Antibody variants modelled against the flagellar protein FlbT

The surface of the flagellar protein FlbT covered by the binder was a largely helical patch with an adjoining loop, where aliphatic side chains lay among charged and polar ones. The binder was an antibody Fv made up of VH and VL. All structures and outcomes described here were computed, and no affinity measurement supports them.

Target sequence: MPLMLTLKPGERVILAGAVIKNGPTVSHLQIENQVTLLRQKDILTEIEATTPCKKIYLIVQLMYIGDGLNSELAQVYWDLVRDVLTAAPSTNDLISQISAYILNSSFYPALKVAKKLILYEEELIKHATTLG

Starting design: VH: DVQLQESGPSLVKPSQTLSLTCSVTGDSILRSAWSWIRKFPGNRLEYMGYVRIFDLTGYNPSLKSRISITRDTSKNQYYLDLNSVTTEDTATYYCANNELDYWGQGTLVTVSA VL: DIVLTQSPATLSVTPGNSVSLSCRASQSVGSELHWYQQKSHESPRLLIKFASTLESGIPSRFSGSGSGTDFTLSINSVETEDFGMYFCQQSYSYPYTFGGGTKLEIK

The two are predicted to dock like this:
Amino acid sequence: MPLMLTLKPGERVILAGAVIKNGPTVSHLQIENQVTLLRQKDILTEIEATTPCKKIYLIVQLMYIGDGLNSELAQVYWDLVRDVLTAAPSTNDLISQISAYILNSSFYPALKVAKKLILYEEELIKHATTLG
Amino acid sequence: DVQLQESGPSLVKPSQTLSLTCSVTGDSILRSAWSWIRKFPGNRLEYMGYVRIFDLTGYNPSLKSRISITRDTSKNQYYLDLNSVTTEDTATYYCANNELDYWGQGTLVTVSA
Amino acid sequence: DIVLTQSPATLSVTPGNSVSLSCRASQSVGSELHWYQQKSHESPRLLIKFASTLESGIPSRFSGSGSGTDFTLSINSVETEDFGMYFCQQSYSYPYTFGGGTKLEIK
Repeated sequence: MPLMLTLKPGERVILAGAVIKNGPTVSHLQIENQVTLLRQKDILTEIEATTPCKKIYLIVQLMYIGDGLNSELAQVYWDLVRDVLTAAPSTNDLISQISAYILNSSFYPALKVAKKLILYEEELIKHATTLG
Repeated sequence: DVQLQESGPSLVKPSQTLSLTCSVTGDSILRSAWSWIRKFPGNRLEYMGYVRIFDLTGYNPSLKSRISITRDTSKNQYYLDLNSVTTEDTATYYCANNELDYWGQGTLVTVSA
Repeated sequence: DIVLTQSPATLSVTPGNSVSLSCRASQSVGSELHWYQQKSHESPRLLIKFASTLESGIPSRFSGSGSGTDFTLSINSVETEDFGMYFCQQSYSYPYTFGGGTKLEIK
């Protein structure tokens, strides 16, 4: 069951653990087997990971596109989780879901929940600045 | 697999800053911690420190505030800066991954007037 | 810092004979003790990780044992390519530390 992938000029995709940047013209690719894939819209760079929840997303992203959980990524993840739960206890449900997925090696579902966590963080920041 | 290569000057004058580059191929430096180690004349090895994601570092206390390890993920490189060197900093400098199972070739840096 | 003391400092051996190299830690490092070989003008080469696990590509004549504070690297039937320096290294705590080395030389 092939997947058709169209890349815009300069568009990045992470495919089977490789970070691929398309050249100056549109590319059309056919992926003939099941592989890990992240489109540019779902890729977070380290420079973009400016908030604690974005950093959690990036760590989960690295688990997904790499060799899964290792001791170093685990240490950074749990430290970030501790900091976020301390600052915002209302994040507990989303974080518990992410952590359960990580412990079960379900990194793509973990990443999807981590995206929800980023959106929740944005709502928390928005309400804090409005109350002011 | 992963390959590391050190580059930089082989001769540095006392009181200057020793600056080295490690170029990494075969893996992204974002995914792990990356180390600097040196070997003195007389075969003594010293772990100098590491850098990892979010520019987090850990330095050997023996180097105090003289050491700085930084990285550039866009070039897949990381760097050693050692300030205020003396002749006792003469050593072969190695870059290596966190587990110390992949090493560069090493570069001899001599500190001499 | 955890001090690793290697003995003997130099070990002379006739090829074909077996040897053992000792590494003693100043405090327990559990099994987080690793062994390296370094030949002249080469980088260190990992031989044994986590006290007893042979690294891929390393000949089976190398083996490691021990836990806590006392560790041993054994080489059965030493070959001429085995001569050089051997270092132990602990990863139990930062900073990582290395032993002073054992030089294995031809008798």

Residues are numbered sequentially along each chain, not by an antibody numbering scheme. Each mutant was made from, and compared with, the best design up to that point, called the working design.

(1) VH F54V, in CDR-H2, was predicted to be harmful. It replaced an aromatic ring with a smaller, branched side chain that offered less nonpolar surface. Neither the starting design nor the mutant could be placed reliably on FlbT, so no particular contact could account for the result.

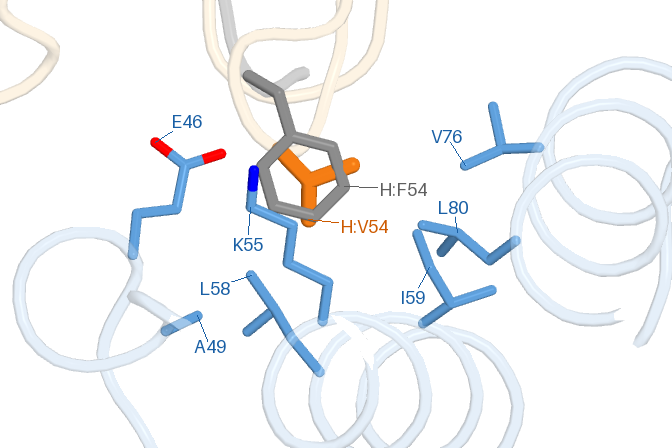
VH F54V is shown with the old side chain in gray, the new one in orange and FlbT residues, including Glu46, Lys55, Leu58 and Ile59, in blue. Dashes in these pictures mark polar contacts in a single prediction; the description keeps to bonds found in a majority of the models.

(2) VH F54G was also inferior by the score. Glycine removed the side chain altogether and allowed the backbone more freedom. The binding mode was still uncertain, but the two mutants together suggested that this position benefited from a large hydrophobic group.

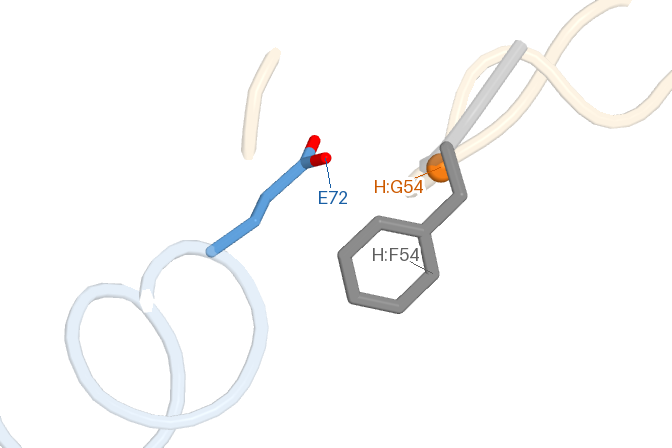
VH F54G is shown near FlbT Glu72, with the earlier binder superimposed on the new pose.

(3) VH S32T, in CDR-H1, was predicted to be harmless but brought no gain, and it was not kept. Threonine preserved the hydroxyl and added only a methyl group. A neutral result was plausible for so conservative a change, although there were no dependable contacts to examine.

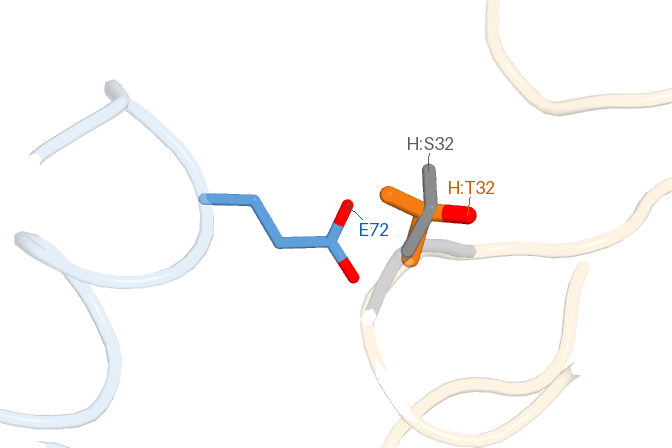
VH S32T is shown with FlbT Glu72.

(4) With VH R52D, in CDR-H2, predicted affinity decreased. A long, positively charged side chain became a short, negatively charged one. Without a settled pose, the effect of charge could not be separated from that of reach.

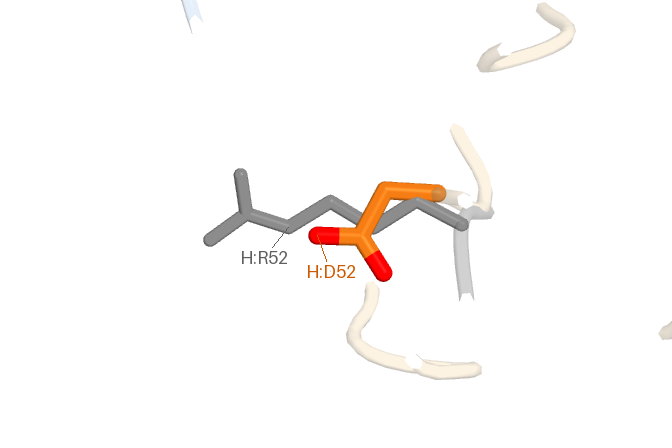
VH R52D is shown with the earlier binder superimposed on the new pose and no FlbT residue near enough to draw.

(5) The double mutant VH R31V/I53F was expected to be a weaker binder. It removed a positive charge from CDR-H1 and put an aromatic ring in place of an aliphatic side chain in CDR-H2. The complex remained poorly defined, and the loss could not be assigned to either mutation alone.

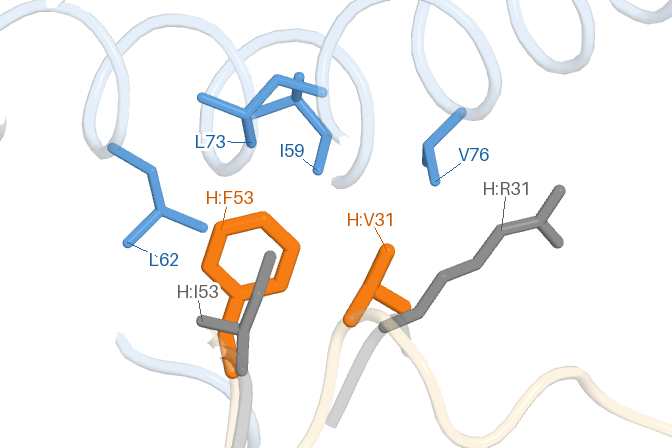
VH R31V/I53F is shown with FlbT Ile59, Leu62, Leu73 and Val76, the earlier binder being overlaid on the new pose.

(6) VH R52Y was predicted to destabilize the complex. Tyrosine is large and can form hydrogen bonds, but it lacks the charge and flexibility of arginine. The result hinted that bulk alone was not enough here, though the model gave no trustworthy contacts.

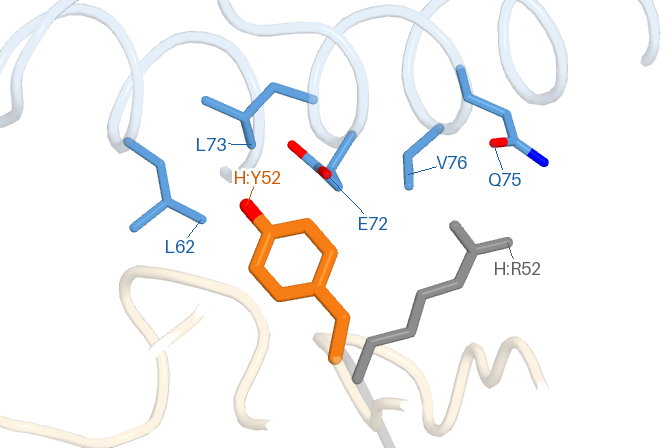
VH R52Y is shown with FlbT Leu62, Glu72, Leu73, Gln75 and Val76.

(7) VH R52N was inferior by the score, and the starting sequence remained the working design. A neutral amide had now joined an acid and an aromatic ring as a poorer option than arginine. This pointed to a preference for positive charge, length or both, still without a reliable structure to support it.

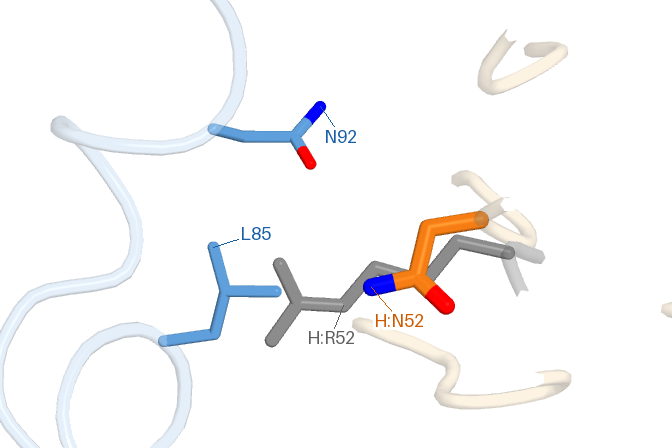
VH R52N is shown with FlbT Leu85 and Asn92, the earlier binder being overlaid on the new pose.

(8) With VH G58Y, in CDR-H2, predicted affinity increased greatly, and the mutant became the working design. For the first time the Fv took a well-defined position on FlbT. VH Tyr58 itself made no consistent contact with the target, so direct interactions did not explain the gain. Replacing a flexible glycine may have steadied CDR-H2 and helped to present its other side chains.

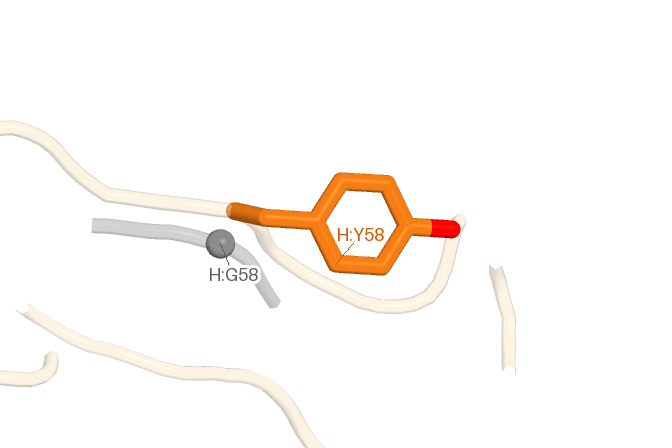
VH G58Y is shown with no FlbT residue near enough to draw.

(9) VH R52H was predicted to be very harmful. In the working design, VH Arg52 formed a salt bridge with FlbT Glu72 and a hydrogen bond to FlbT Gln75, whereas the mutant could no longer be placed with confidence. Histidine is shorter and mostly uncharged at neutral pH, and it probably could not serve these two polar partners. This reading also fitted the earlier aspartate, tyrosine and asparagine mutants.

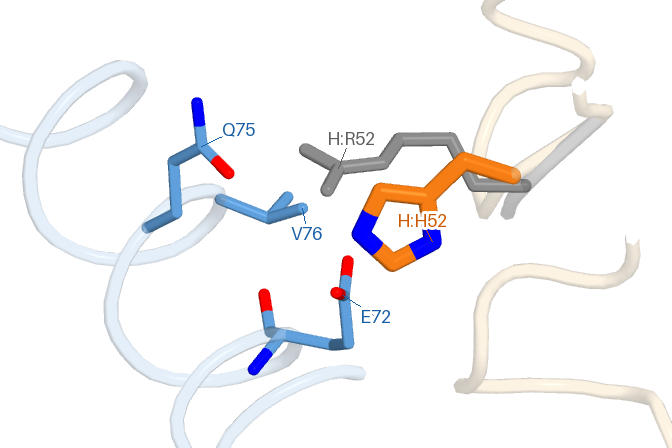
VH R52H is shown with FlbT Glu72, Gln75 and Val76, the mutant being superimposed on the pose of the working design.

(10) VH R52Y/F54L was far inferior by the score. Before the change, VH Arg52 made its two polar contacts, while VH Phe54 lay against FlbT Glu46, Lys55, Leu58, Ile59 and Val76 and formed a backbone hydrogen bond with that glutamate. Afterwards there was no dependable binding mode. Both the lost charge and the lost ring could have contributed, since R52Y alone and smaller residues at VH position 54 had each been unfavorable in the starting design.

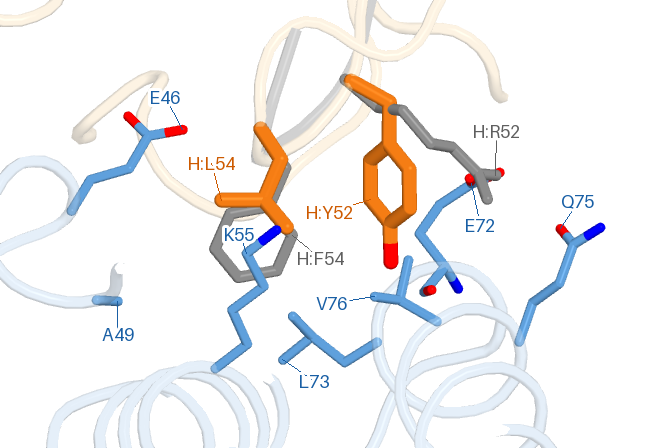
VH R52Y/F54L is shown superimposed on the pose of the working design, with FlbT residues including Glu46, Lys55, Glu72, Gln75 and Val76.

(11) VH R31Y was predicted to destabilize the complex severely. VH Arg31 had engaged the FlbT loop, resting against Gly66 and forming a backbone hydrogen bond with Asn70, and the mutant lost the defined pose. A flexible, polar arginine may follow the contour of this loop better than a rigid ring can. The earlier mutant containing VH R31V was consistent with that view, although it did not isolate the position.

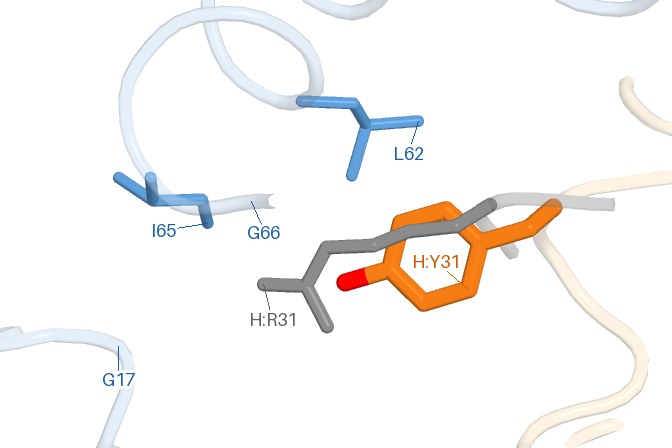
VH R31Y is shown with FlbT Gly17, Leu62, Ile65 and Gly66.

(12) The CDR-H2 mutant VH L56V was expected to be a much stronger binder, and the mutation was carried forward alongside VH G58Y. Neither leucine nor valine kept up a contact with the target. The one new contact arose elsewhere, where VH Arg31 now lay against FlbT Asp67. The smaller, β-branched valine may have adjusted how the loops sat, but the contacts did not fully explain so large a gain.

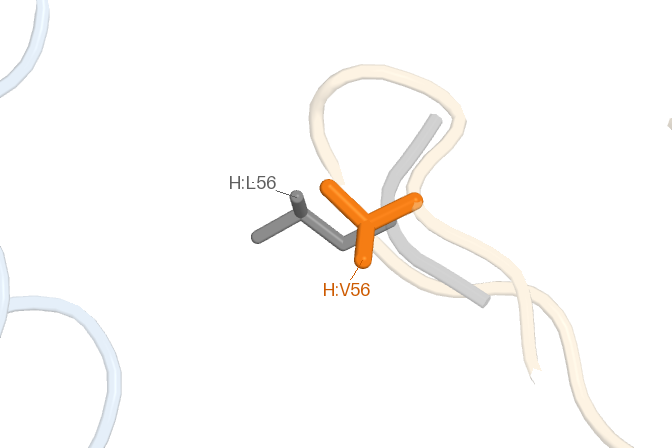
VH L56V is shown with no FlbT residue within drawing distance.

(13) With VH E99K, in CDR-H3, predicted affinity decreased. VH Glu99 had formed a hydrogen bond with FlbT Ser71, whereas lysine only grazed FlbT Ser71 and Glu72. The salt bridge between VH Arg52 and FlbT Glu72 also disappeared. A new hydrogen bond from VH Ser32 to FlbT Glu72 and new packing of VH Arg52 against FlbT Val76 evidently did not compensate. Although a lysine beside a target glutamate looked complementary, it formed no salt bridge and gave up an existing hydrogen bond.

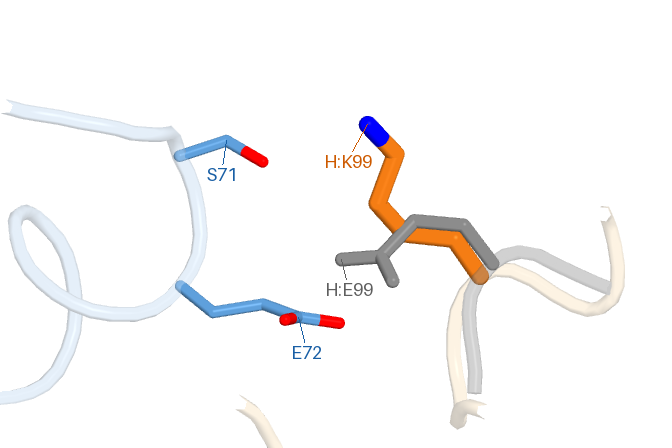
VH E99K is shown with FlbT Ser71 and Glu72.

(14) VH D55N, in CDR-H2, left predicted affinity essentially unchanged and was not adopted. Aspartate and asparagine both made only marginal contact with FlbT Glu46. Any repulsion between the two acids was probably too weak for its removal to matter.

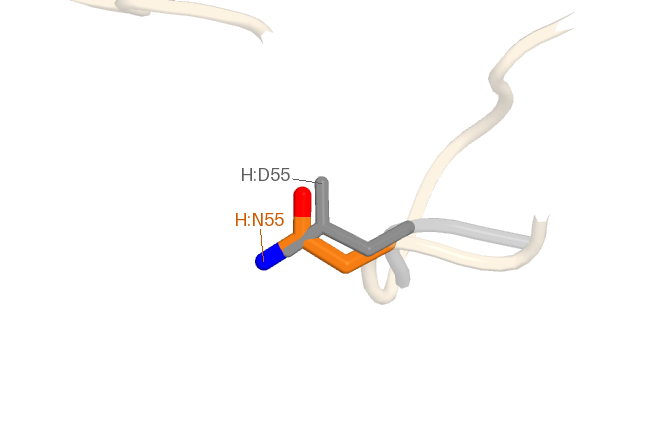
VH D55N is shown with no FlbT residue close enough to appear.

(15) VH S32R/A33F, in CDR-H1, was predicted to stabilize the complex, and it became the working design. VH position 32 stayed peripheral, with serine skimming FlbT Asn70 and Glu72 and arginine skimming only the latter. VH Ala33 had scarcely reached FlbT Glu72, but phenylalanine packed against FlbT Glu72, Gln75 and Val76 and made a backbone hydrogen bond with the glutamate. Nearby, VH Arg52 gained contact with FlbT Val76, and VH Ile53 with FlbT Leu58. On the other hand, VH Arg52 lost its salt bridge, and VH Glu99 came close to the like charge of FlbT Glu72. Broader packing apparently outweighed these costs. The contacts made VH Phe33 the likelier contributor, but neither mutation was tested alone.

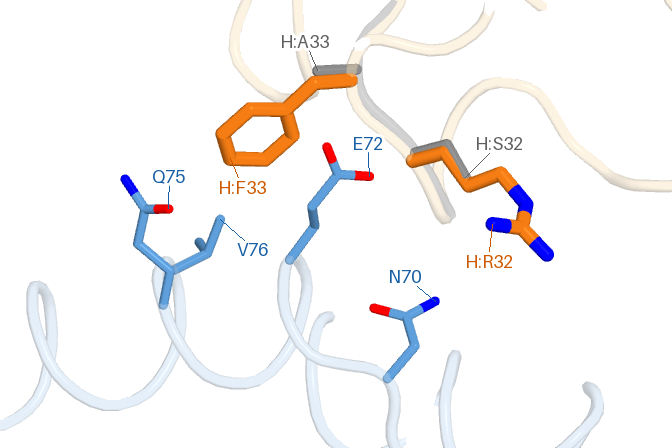
VH S32R/A33F is shown with FlbT Asn70, Glu72, Gln75 and Val76.

(16) The VH F54S mutant was expected to be a much weaker binder and was discarded. Serine kept the backbone hydrogen bond with FlbT Glu46 but lost the packing of the ring against FlbT Glu46, Lys55, Leu58 and Ile59. The value of this position therefore seemed to lie in covering nonpolar surface, probably including the hydrocarbon portions of the two charged side chains. The results with valine and glycine, and with leucine in a double mutant, agreed with this.

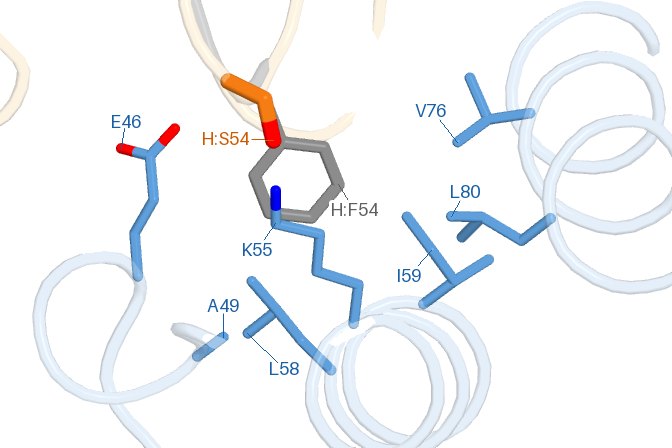
VH F54S is shown with FlbT residues including Glu46, Lys55, Leu58, Ile59 and Val76.

The best design overall was mutant 15, which carried VH S32R/A33F/L56V/G58Y and an unchanged VL. It was far superior to the starting design by the score, and its interface was modelled with confidence.

Final design: VH: DVQLQESGPSLVKPSQTLSLTCSVTGDSILRRFWSWIRKFPGNRLEYMGYVRIFDVTYYNPSLKSRISITRDTSKNQYYLDLNSVTTEDTATYYCANNELDYWGQGTLVTVSA VL: DIVLTQSPATLSVTPGNSVSLSCRASQSVGSELHWYQQKSHESPRLLIKFASTLESGIPSRFSGSGSGTDFTLSINSVETEDFGMYFCQQSYSYPYTFGGGTKLEIK

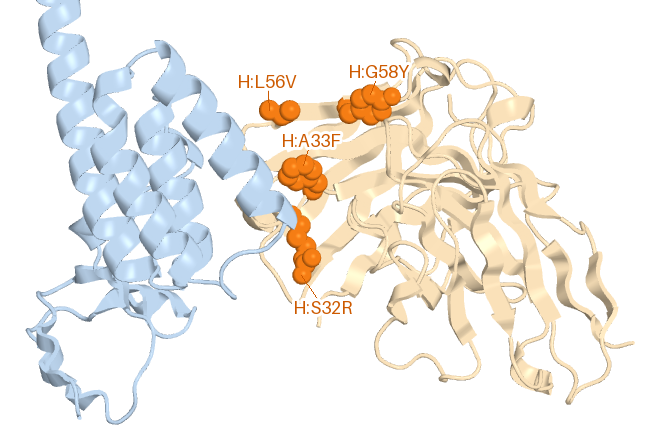
The whole final complex is shown with FlbT in pale blue, the binder in pale orange and the side chains of VH S32R/A33F/L56V/G58Y as orange spheres.

Taken together, the predictions favored a binder that covered the FlbT helices with large hydrophobic side chains from CDR-H1 and CDR-H2. The clearest preference was for an aromatic ring at VH position 54, set against FlbT Glu46, Lys55, Leu58 and Ile59. VH Ile53 extended this packing over FlbT Leu58, Ile59 and Val76, and VH Leu30 met FlbT Leu62. VH Phe33, introduced together with VH Arg32, covered FlbT Glu72, Gln75 and Val76.

Around this core, the predictions favored particular polar residues. VH Arg31 lay along the target loop and formed hydrogen bonds to the backbone of FlbT Leu62 and Gly68, while VH Glu99 bonded to FlbT Ser71. The framework residue VH Arg71, which was never varied, formed a salt bridge with FlbT Glu46. Arginine was preferred to every replacement tried at VH position 52, although in the final design it packed against FlbT Val76 without its earlier salt bridge, so its length may have mattered as well as its charge. VH Val56 and Tyr58 each brought a large predicted gain without lasting target contact, possibly by shaping CDR-H2. The changes to avoid, by these predictions, were shrinking VH Phe54, replacing VH Arg31 or Arg52, and reversing the charge of VH Glu99.